# Antibody Fv designs against a Lentisphaerota PIN domain nuclease

Target, a PIN domain nuclease from Lentisphaerota: MIILDTDICIELLRGNKQIIKKRSETEEPIGISFITVGELYYGAAKSVKPEYNTMLVEKFLLTALIFGSSCDSMKRFGQMKAELEKEGLRLADADLLVASIVQSASGTLVTGNTKHFSRIKALPVVNWLR

Starting Fv, numbered sequentially along each chain: VH: EVQLVESGGGLVQPGGSLRLSCATSGYDDDTLSVHWVRQAPGKGLEWVASIRLSDGKTNYNQRFKGRFTISLDKSKRTAYLQMNSLRAEDTAVYYCASFSYSPFGYWGQGTLVTVSS VL: DIQMTQSPSSLSASVGDRVTITCRASQSNSSSSKHVVHWYQQKPGKAPKVLISYNDKLQSGVPSRFSGSGSGTDFTLTISSLQPEDFATYYCQHLWRGAWTFGQGTKVEIK

Backbone model:
């Protein structure tokens, strides 16, 4: 299961040819977290054309599985946050929520920010922007 | 908007061959693949084959065991289904359909293939 | 290889009835149990029409009385209050690695 981070979704909506090609080669449905859904709606709401950009987001959301929270993903979130704190590392809760949802789905996170997420053990990460 | 029009159906004898065409006005940036789906009279939908627009990768329903071949001519905006060694059970309406990022794809009106002596 | 089994194969119902159609995938593939099912309506002599995509996403122009639900291997199409125009055959469909697999269909008839 491939789950796209917000930055990748934004590049799809902007028409980035490399990202569009990568998605066209993915034969299974893609996933996104509810965190990404919220971030996409936030970006549309604050944009110069909020009605138009909200419509683009809604059209995109029809083409993806949306992953919510579960007891399993939230247990993973707690464990992940505690482990990073023991190592003196901190990530935003939004990033930890995304990572824990991906991990719970046994998925691979697709993001342009692989160094950011590499701090999280046992999280498969790939970068479609390279 | 995408419009799909199938053609090339007709009456053919068992063991014969037929090539179906699916012409479209817009295999556009949103279209990922083109599919053939058939429906025998009074029966359900049966997927036949697909071709991916980006690289021409094909997928087949194993039930047809190499008797059918899908292809794409991007310059003519036309997908084809070559059907060989036709049997009576291949009698059906054959639909072409597009699959896209946006919900789902346009369907043609279908073309009837009748395999009968 | 995934088989999609619909039930029932046919049903008779009255206008205003709640109708439920189920679809089951034969097994989980790969690392995740998450299957994606689309629902189609087909009227006699017409091409199929998508009603619901990605398990539960209502398509533009489809009445809100249609809804989809389910996860894992079990999926449901519900018509909350059957209307005369809803007499048709309904198909579930799974997409996996570029292949489509249809259920055998459910014919909805008026009493």
């Amino acid at each position: 299961m491939i789950i796209l981070d917000t930055d990748i979704c934004i590049e799809l909506l902007r028409g980035n040819k490399q990202i569009i090609k990568k998605r066209s080669e993915t034969e299974e449905p893609i996933g996104i977290s509810f965190i990404t859904v919220g971030e996409l709606y936030y970006g549309a709401a604050k944009s110069v054309k909020p009605e138009y950009n909200t419509m683009l987001v809604e059209k995109f959301l029809l083409t993806a599985l949306i992953f919510g929270s579960s007891c399993d993903s939230m247990k993973r979130f707690g464990q992940m946050k505690a482990e990073l704190e023991k190592e003196g590392l901190r990530l935003a809760d939004a990033d930890l929520l995304v990572a824990s949802i991906v991990q719970s789905a046994s998925g691979t996170l697709v993001t342009g920010n692989t160094k950011h997420f590499s701090r999280i053990k046992a999280l498969p990460v790939v970068n479609w922007l390279r | 908007e995408v419009q799909l029009v199938e053609s090339g159906g007709g009456l053919v004898q068992p063991g014969g061959s037929l090539r179906l065409s699916c012409a479209t006005s817009g295999y556009d940036d949103d279209t990922l693949s083109v599919h053939w789906v058939r429906q025998a009279p009074g029966k359900g939908l049966e997927w036949v084959a697909s071709i991916r627009l980006s690289d021409g990768k094909t997928n087949y329903n194993q039930r047809f065991k190499g008797r059918f071949t899908i292809s794409l001519d991007k310059s003519k905006r036309t997908a084809y289904l070559q059907m060989n060694s036709l049997r009576a059970e291949d009698t059906a309406v054959y639909y072409c359909a597009s699959f896209s990022y946006s919900p789902f794809g346009y369907w043609g009106q279908g073309t009837l293939v009748t395999v009968s002596s | 290889d995934i088989q999609m089994t619909q039930s029932p194969s046919s049903l008779s119902a009255s206008v205003g009835d709640r109708v439920t159609i189920t679809c089951r995938a034969s097994q989980s593939n790969s690392s995740s149990s998450k299957h994606v099912v689309h629902w189609y309506q087909q009227k006699p002599g017409k091409a199929p029409k998508v009603l619901i995509s990605y398990n539960d996403k209502l398509q533009s122009g489809v009445p809100s009385r249609f809804s989809g639900s389910g996860s894992g291997t079990d999926f449901t199409l519900t018509i909350s209050s059957l209307q005369p125009e809803d007499f048709a055959t309904y198909y579930c469909q799974h997409l996996w690695r570029g292949a489509w697999t249809f259920g055998q269909g459910t014919k909805v008839e008026i009493k």

Each reported effect rests on a predicted structure, so structures and outcomes alike are computed rather than measured.

## CDR-L2 and CDR-H1 at the target's helices

Step 1 swaps VL L58M in CDR-L2, where the leucine only grazes target L62. The predicted effect is neutral, and the starting Fv remains the working design. Methionine makes the same marginal contact, so this position probably contributes little.

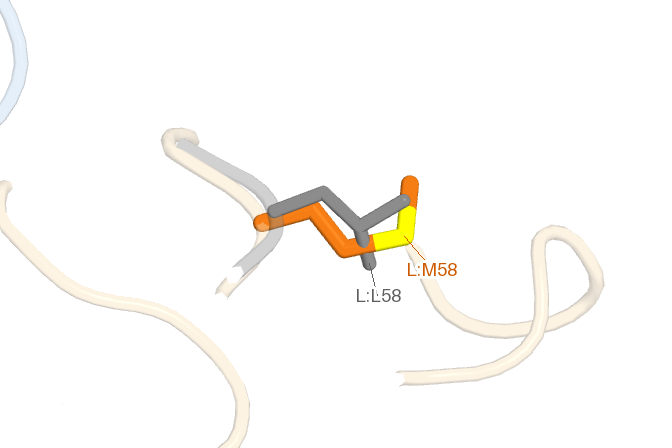
VL L58M, with the old side chain in gray and the new in orange; target residues are blue in the close-ups, but none is near enough to appear here. Throughout, dashed lines are the polar contacts of just the one model drawn; the description keeps to bonds found in a majority of the models.

Step 2 is VH L32G, removing a CDR-H1 side chain that rests on target S24. It ranks better and becomes the working design. The glycine backbone hydrogen-bonds to S24, and the pose shifts. VH S33 and H35 gain hydrogen bonds to target E27, and VH S54 gains one to target E25. The salt bridges from VH R52 and K57 to E27 disappear, as does the bond from VL Y54 to the target T63 backbone. The benefit may come from this rearrangement more than from glycine's own contact.

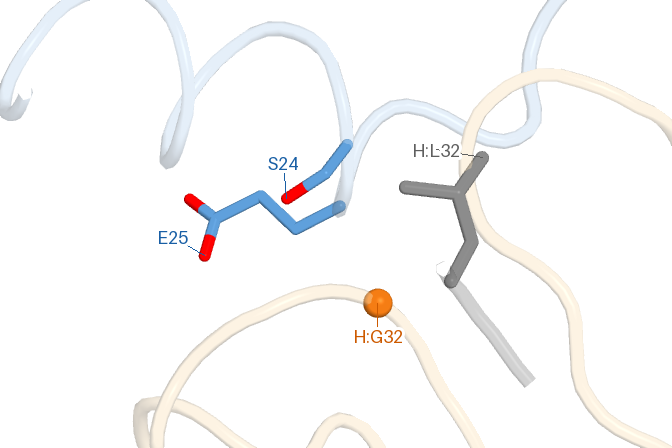
VH L32G beside target S24 and E25.

In step 3, VL Y54Q replaces a CDR-L2 tyrosine lying against target T63 and L65. The variant outperforms the working design in silico and is carried forward. Glutamine keeps the L65 contact and hydrogen-bonds to the backbone of target I30 and T63, while VL L95 picks up target E28. A slimmer, more flexible side chain may fit here more easily than the ring.

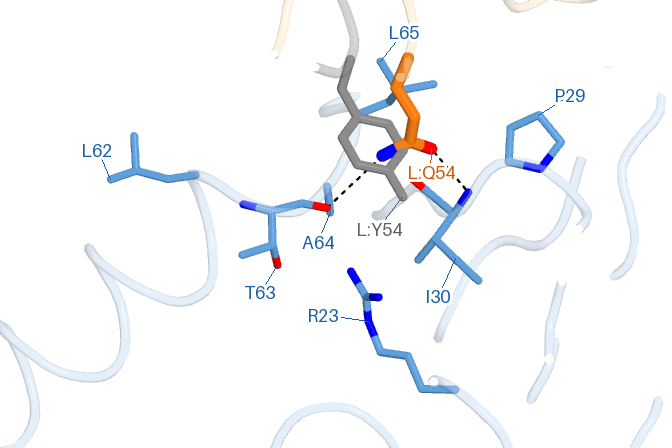
VL Y54Q among target P29, I30 and L62 to L65.

## The heavy chain along target R23 to E27

Step 4 tries VH Y101W in CDR-H3. The tyrosine sits against target R23 and S24 and shares a backbone-to-backbone hydrogen bond with S24. The swap ranks far worse and is dropped. No reliable pose emerges, leaving no new contacts to read. Tryptophan is still aromatic, but it may be too bulky for this spot at the end of a target helix.

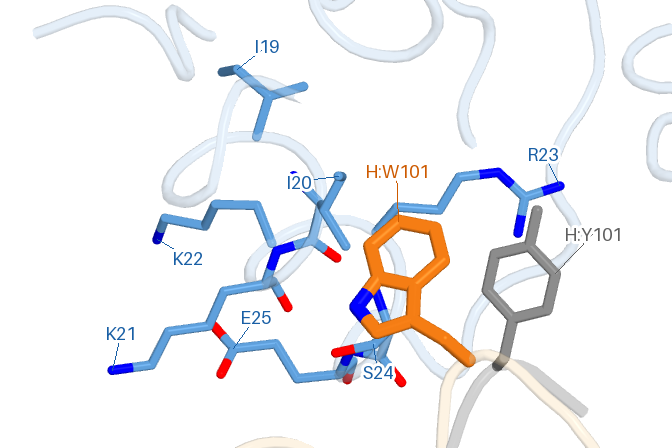
VH Y101W overlaid on the working design's pose, near target I19 to E25.

VH S33G, step 5, removes the serine that hydrogen-bonds to target E27. The predicted effect is strongly negative, and serine stays. The variant cannot be placed on the target with confidence. Losing a hydroxyl that suits the glutamate is a likely cause, though a second consecutive glycine could also loosen CDR-H1.

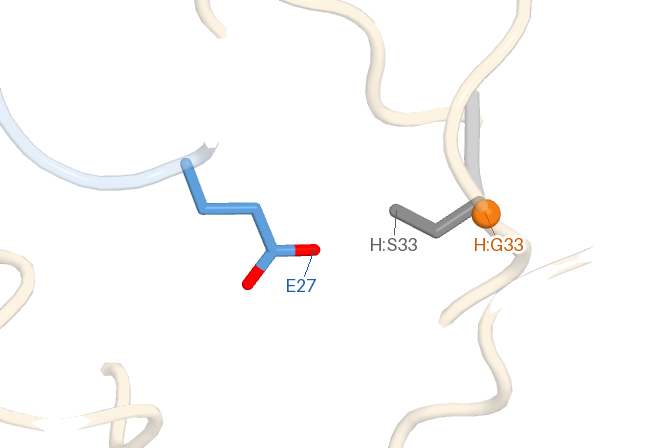
VH S33G overlaid on the working design's pose, with target E27.

Step 6 makes the swap VH F99K, at a CDR-H3 phenylalanine that lies against target T26 and E27. It underperforms badly in silico and is set aside. Its pose is uncertain. Although lysine could in principle pair with E27, its charge apparently cannot replace the ring's broad, flat surface.

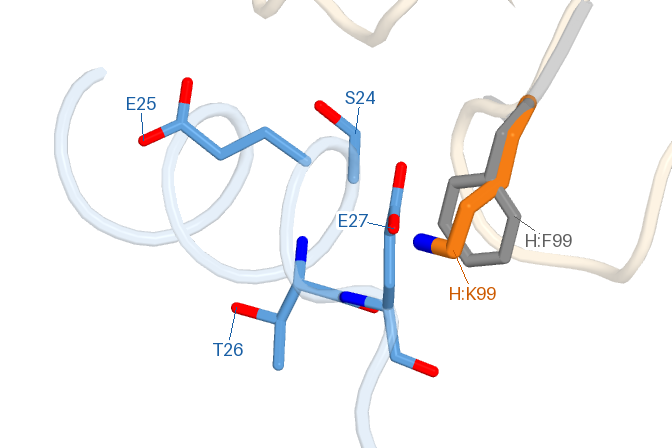
VH F99K overlaid on the working design's pose, near target S24 to E27.

Step 7 puts valine at the same T26 and E27 contact, as VH F99V. This ranks far lower too, so phenylalanine remains. Valine touches E27 but not T26. VH R52 loses target E25, while VL K34 gains target F67. Being hydrophobic seems insufficient here, and valine is probably too short to cover the loop.

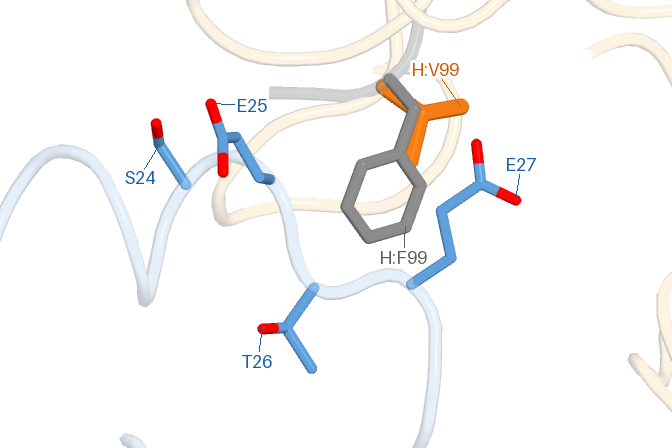
VH F99V facing target S24 to E27.

In step 8, VH G32K adds a long, positive side chain where glycine now only brushes target S24 and E25. The ranking is essentially unchanged, and glycine is kept. Lysine lies against both residues without forming a salt bridge. There is evidently room for a side chain, so the gain in step 2 is unlikely to reflect small size alone.

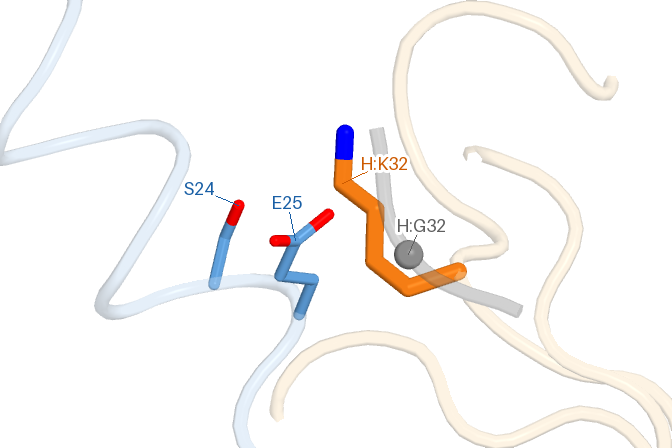
VH G32K next to target S24 and E25.

Step 9, VH F99D, exchanges the ring on target T26 and E27 for a short acid. The predicted effect is heavily negative, and the swap is discarded. No dependable pose is found. Aspartate may be repelled by E27, but since positive, hydrophobic and negative replacements all fare poorly, the missing ring is the simplest shared explanation.

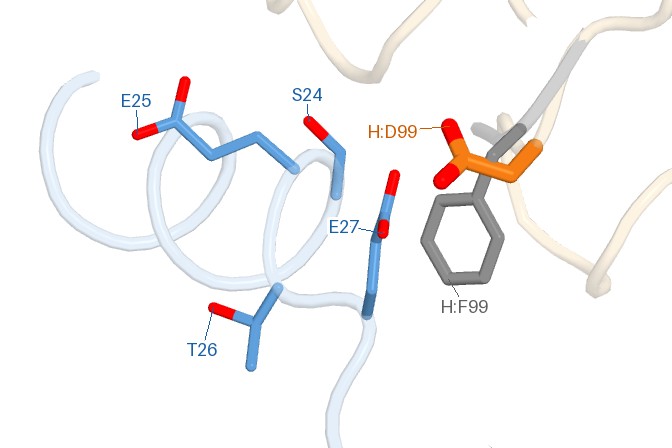
VH F99D overlaid on the working design's pose, near target S24 to E27.

## CDR-L3, CDR-H3 and CDR-L1 across the target's loop and strands

Step 10 is VL L95Y in CDR-L3, where leucine contacts target E27 and E28. The variant ranks higher and takes over as the working design. Tyrosine touches the same two glutamates. Elsewhere, VH Y101 gains contact with target I30 and a hydrogen bond to the target T63 backbone, and VL K34 reaches target F67. A broad ring with a polar tip plausibly suits this acidic loop and helps seat the neighbouring CDRs.

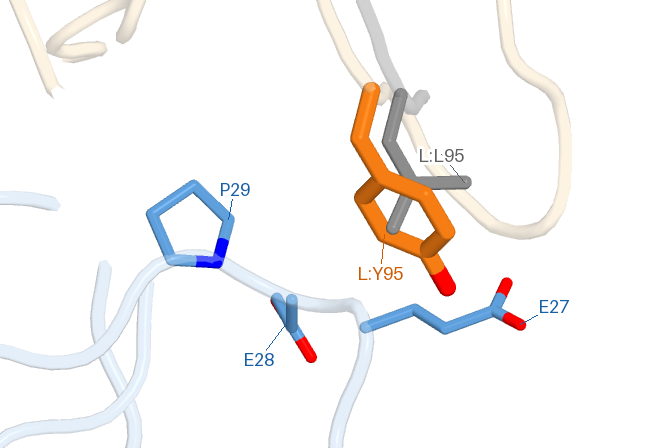
VL L95Y against target E27, E28 and P29.

Step 11 tests VH S102I, at a CDR-H3 serine with no consistent target contact. It performs about equally in silico and is not adopted. Isoleucine finds no lasting contact either. VL K34 gains target A105, but VH Y101 loses target I30, and VL K57 loses target T63 and A64. The added hydrophobic bulk seems to have no target surface to cover.

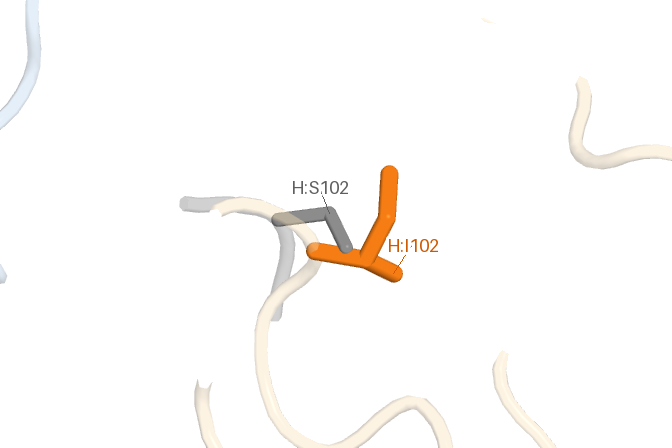
VH S102I, with no target residue close enough to draw.

VL K34Y, step 12, changes the CDR-L1 lysine resting on target F67. It ranks level with the working design, which keeps its lysine. Tyrosine touches both F67 and target A105, while VL V36 loses target L65. The gain and loss may cancel, and an aromatic partner for F67 brings no evident advantage.

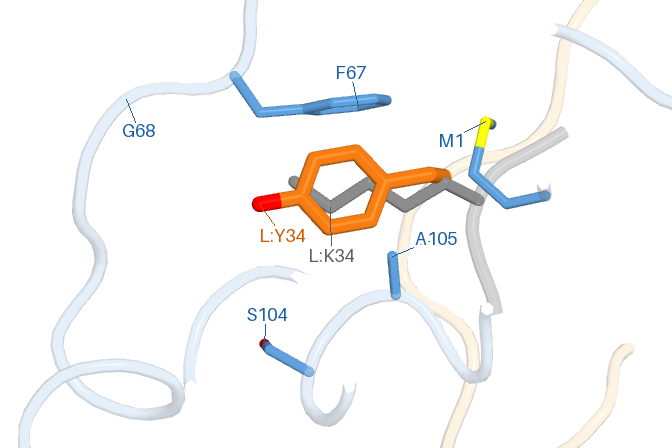
VL K34Y near target M1, F67, S104 and A105.

## CDR-H1 and CDR-L2 at target E27 and L65

Step 13 swaps VH S33K, replacing the serine hydrogen-bonded to target E27. It ranks worse and is not kept. Lysine does lie against E27 and form a salt bridge with it. However, VH Y101 loses its contact with target I30 and its bond to T63, and VL V36 loses target L65. Taken with step 5, this suggests that the position needs a short hydrogen-bonding group, and that a long one disturbs the wider fit.

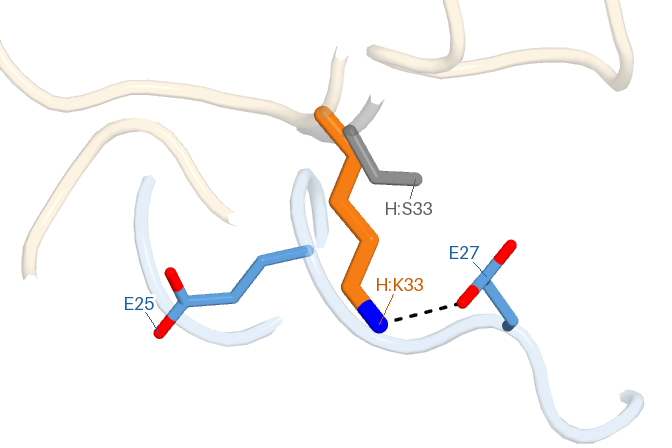
VH S33K with target E25 and E27.

Step 14 is VL Q54L, at the glutamine that bonds to the target T63 backbone and touches L65. The predicted effect is negligible, so glutamine stays. Leucine trades the hydrogen bond for packing against target P29, A64 and L65. VH Y101 loses its I30 and T63 contacts, and VL K34 loses target F67. Since leucine matches glutamine, the advantage over tyrosine may owe more to size and shape than to hydrogen bonding.

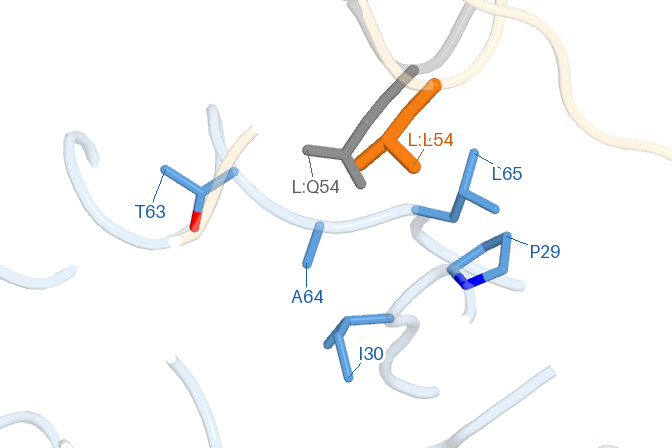
VL Q54L among target P29, I30 and T63 to L65.

In step 15, VH G32D places an acid where glycine skims target S24 and E25. The variant underperforms by a wide margin in silico, and glycine is retained. The prediction settles on no trustworthy pose. Because the larger lysine is tolerated, repulsion from target E25 and E27 is a likelier cause than crowding, although altered backbone preferences could contribute.

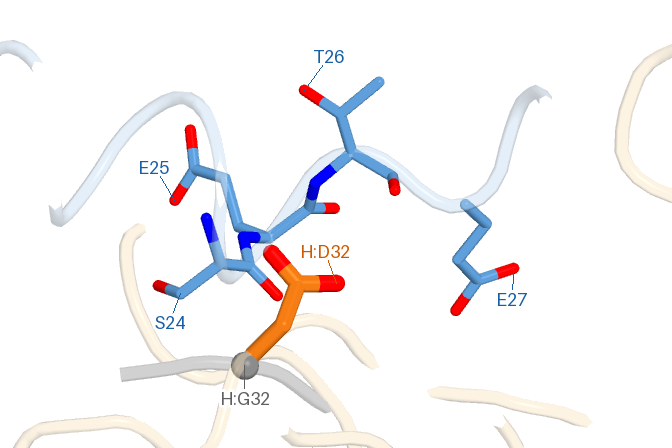
VH G32D overlaid on the working design's pose, near target S24 to E27.

## The interface as a whole

The best design is the one from step 10, carrying VH L32G, VL Y54Q and VL L95Y. It ranks far better than the start, and its interface is predicted with confidence.

Its sequences: VH: EVQLVESGGGLVQPGGSLRLSCATSGYDDDTGSVHWVRQAPGKGLEWVASIRLSDGKTNYNQRFKGRFTISLDKSKRTAYLQMNSLRAEDTAVYYCASFSYSPFGYWGQGTLVTVSS VL: DIQMTQSPSSLSASVGDRVTITCRASQSNSSSSKHVVHWYQQKPGKAPKVLISQNDKLQSGVPSRFSGSGSGTDFTLTISSLQPEDFATYYCQHYWRGAWTFGQGTKVEIK

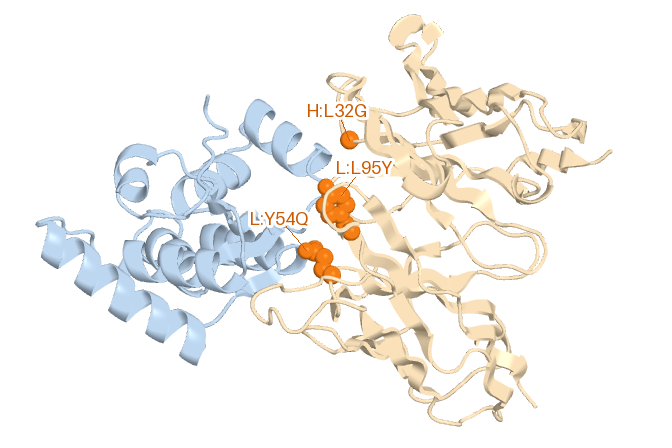
The final complex, with the target in pale blue, the binder in pale orange and the side chains that differ from the start as orange spheres.

The predictions favor a binder that surrounds target E27 with neutral hydrogen-bond donors and rings. VH S33, VH H35 and VL W100 bond to it, while VH F99 and VL Y95 cover the T26 to E28 loop. Among the residues tried, serine is preferred at VH 33, phenylalanine at VH 99 and tyrosine at VL 95. Tyrosine is also favored at VH 101, where it links target R23 and S24 with I30 and T63.

Near target T63 to L65, the predictions favor a medium-sized side chain at VL 54, either glutamine or leucine. VH 32 accepts glycine or lysine, and the swaps at VL 58, VL 34 and VH 102 make little difference. The contacts of VH D30 with target K21, VH R52 and S54 with E25, VL V36 with P29 and L65, and VL K57 with L62 to A64 complete the modelled interface but are untested by swaps.

The predictions argue against acids at VH 32 or 99, giving up the VH 99 ring, enlarging VH 101 to tryptophan, and removing the VH 33 hydroxyl. Positive charge is no shortcut on this acidic patch either, since none of the three lysines introduced beside it improves the ranking.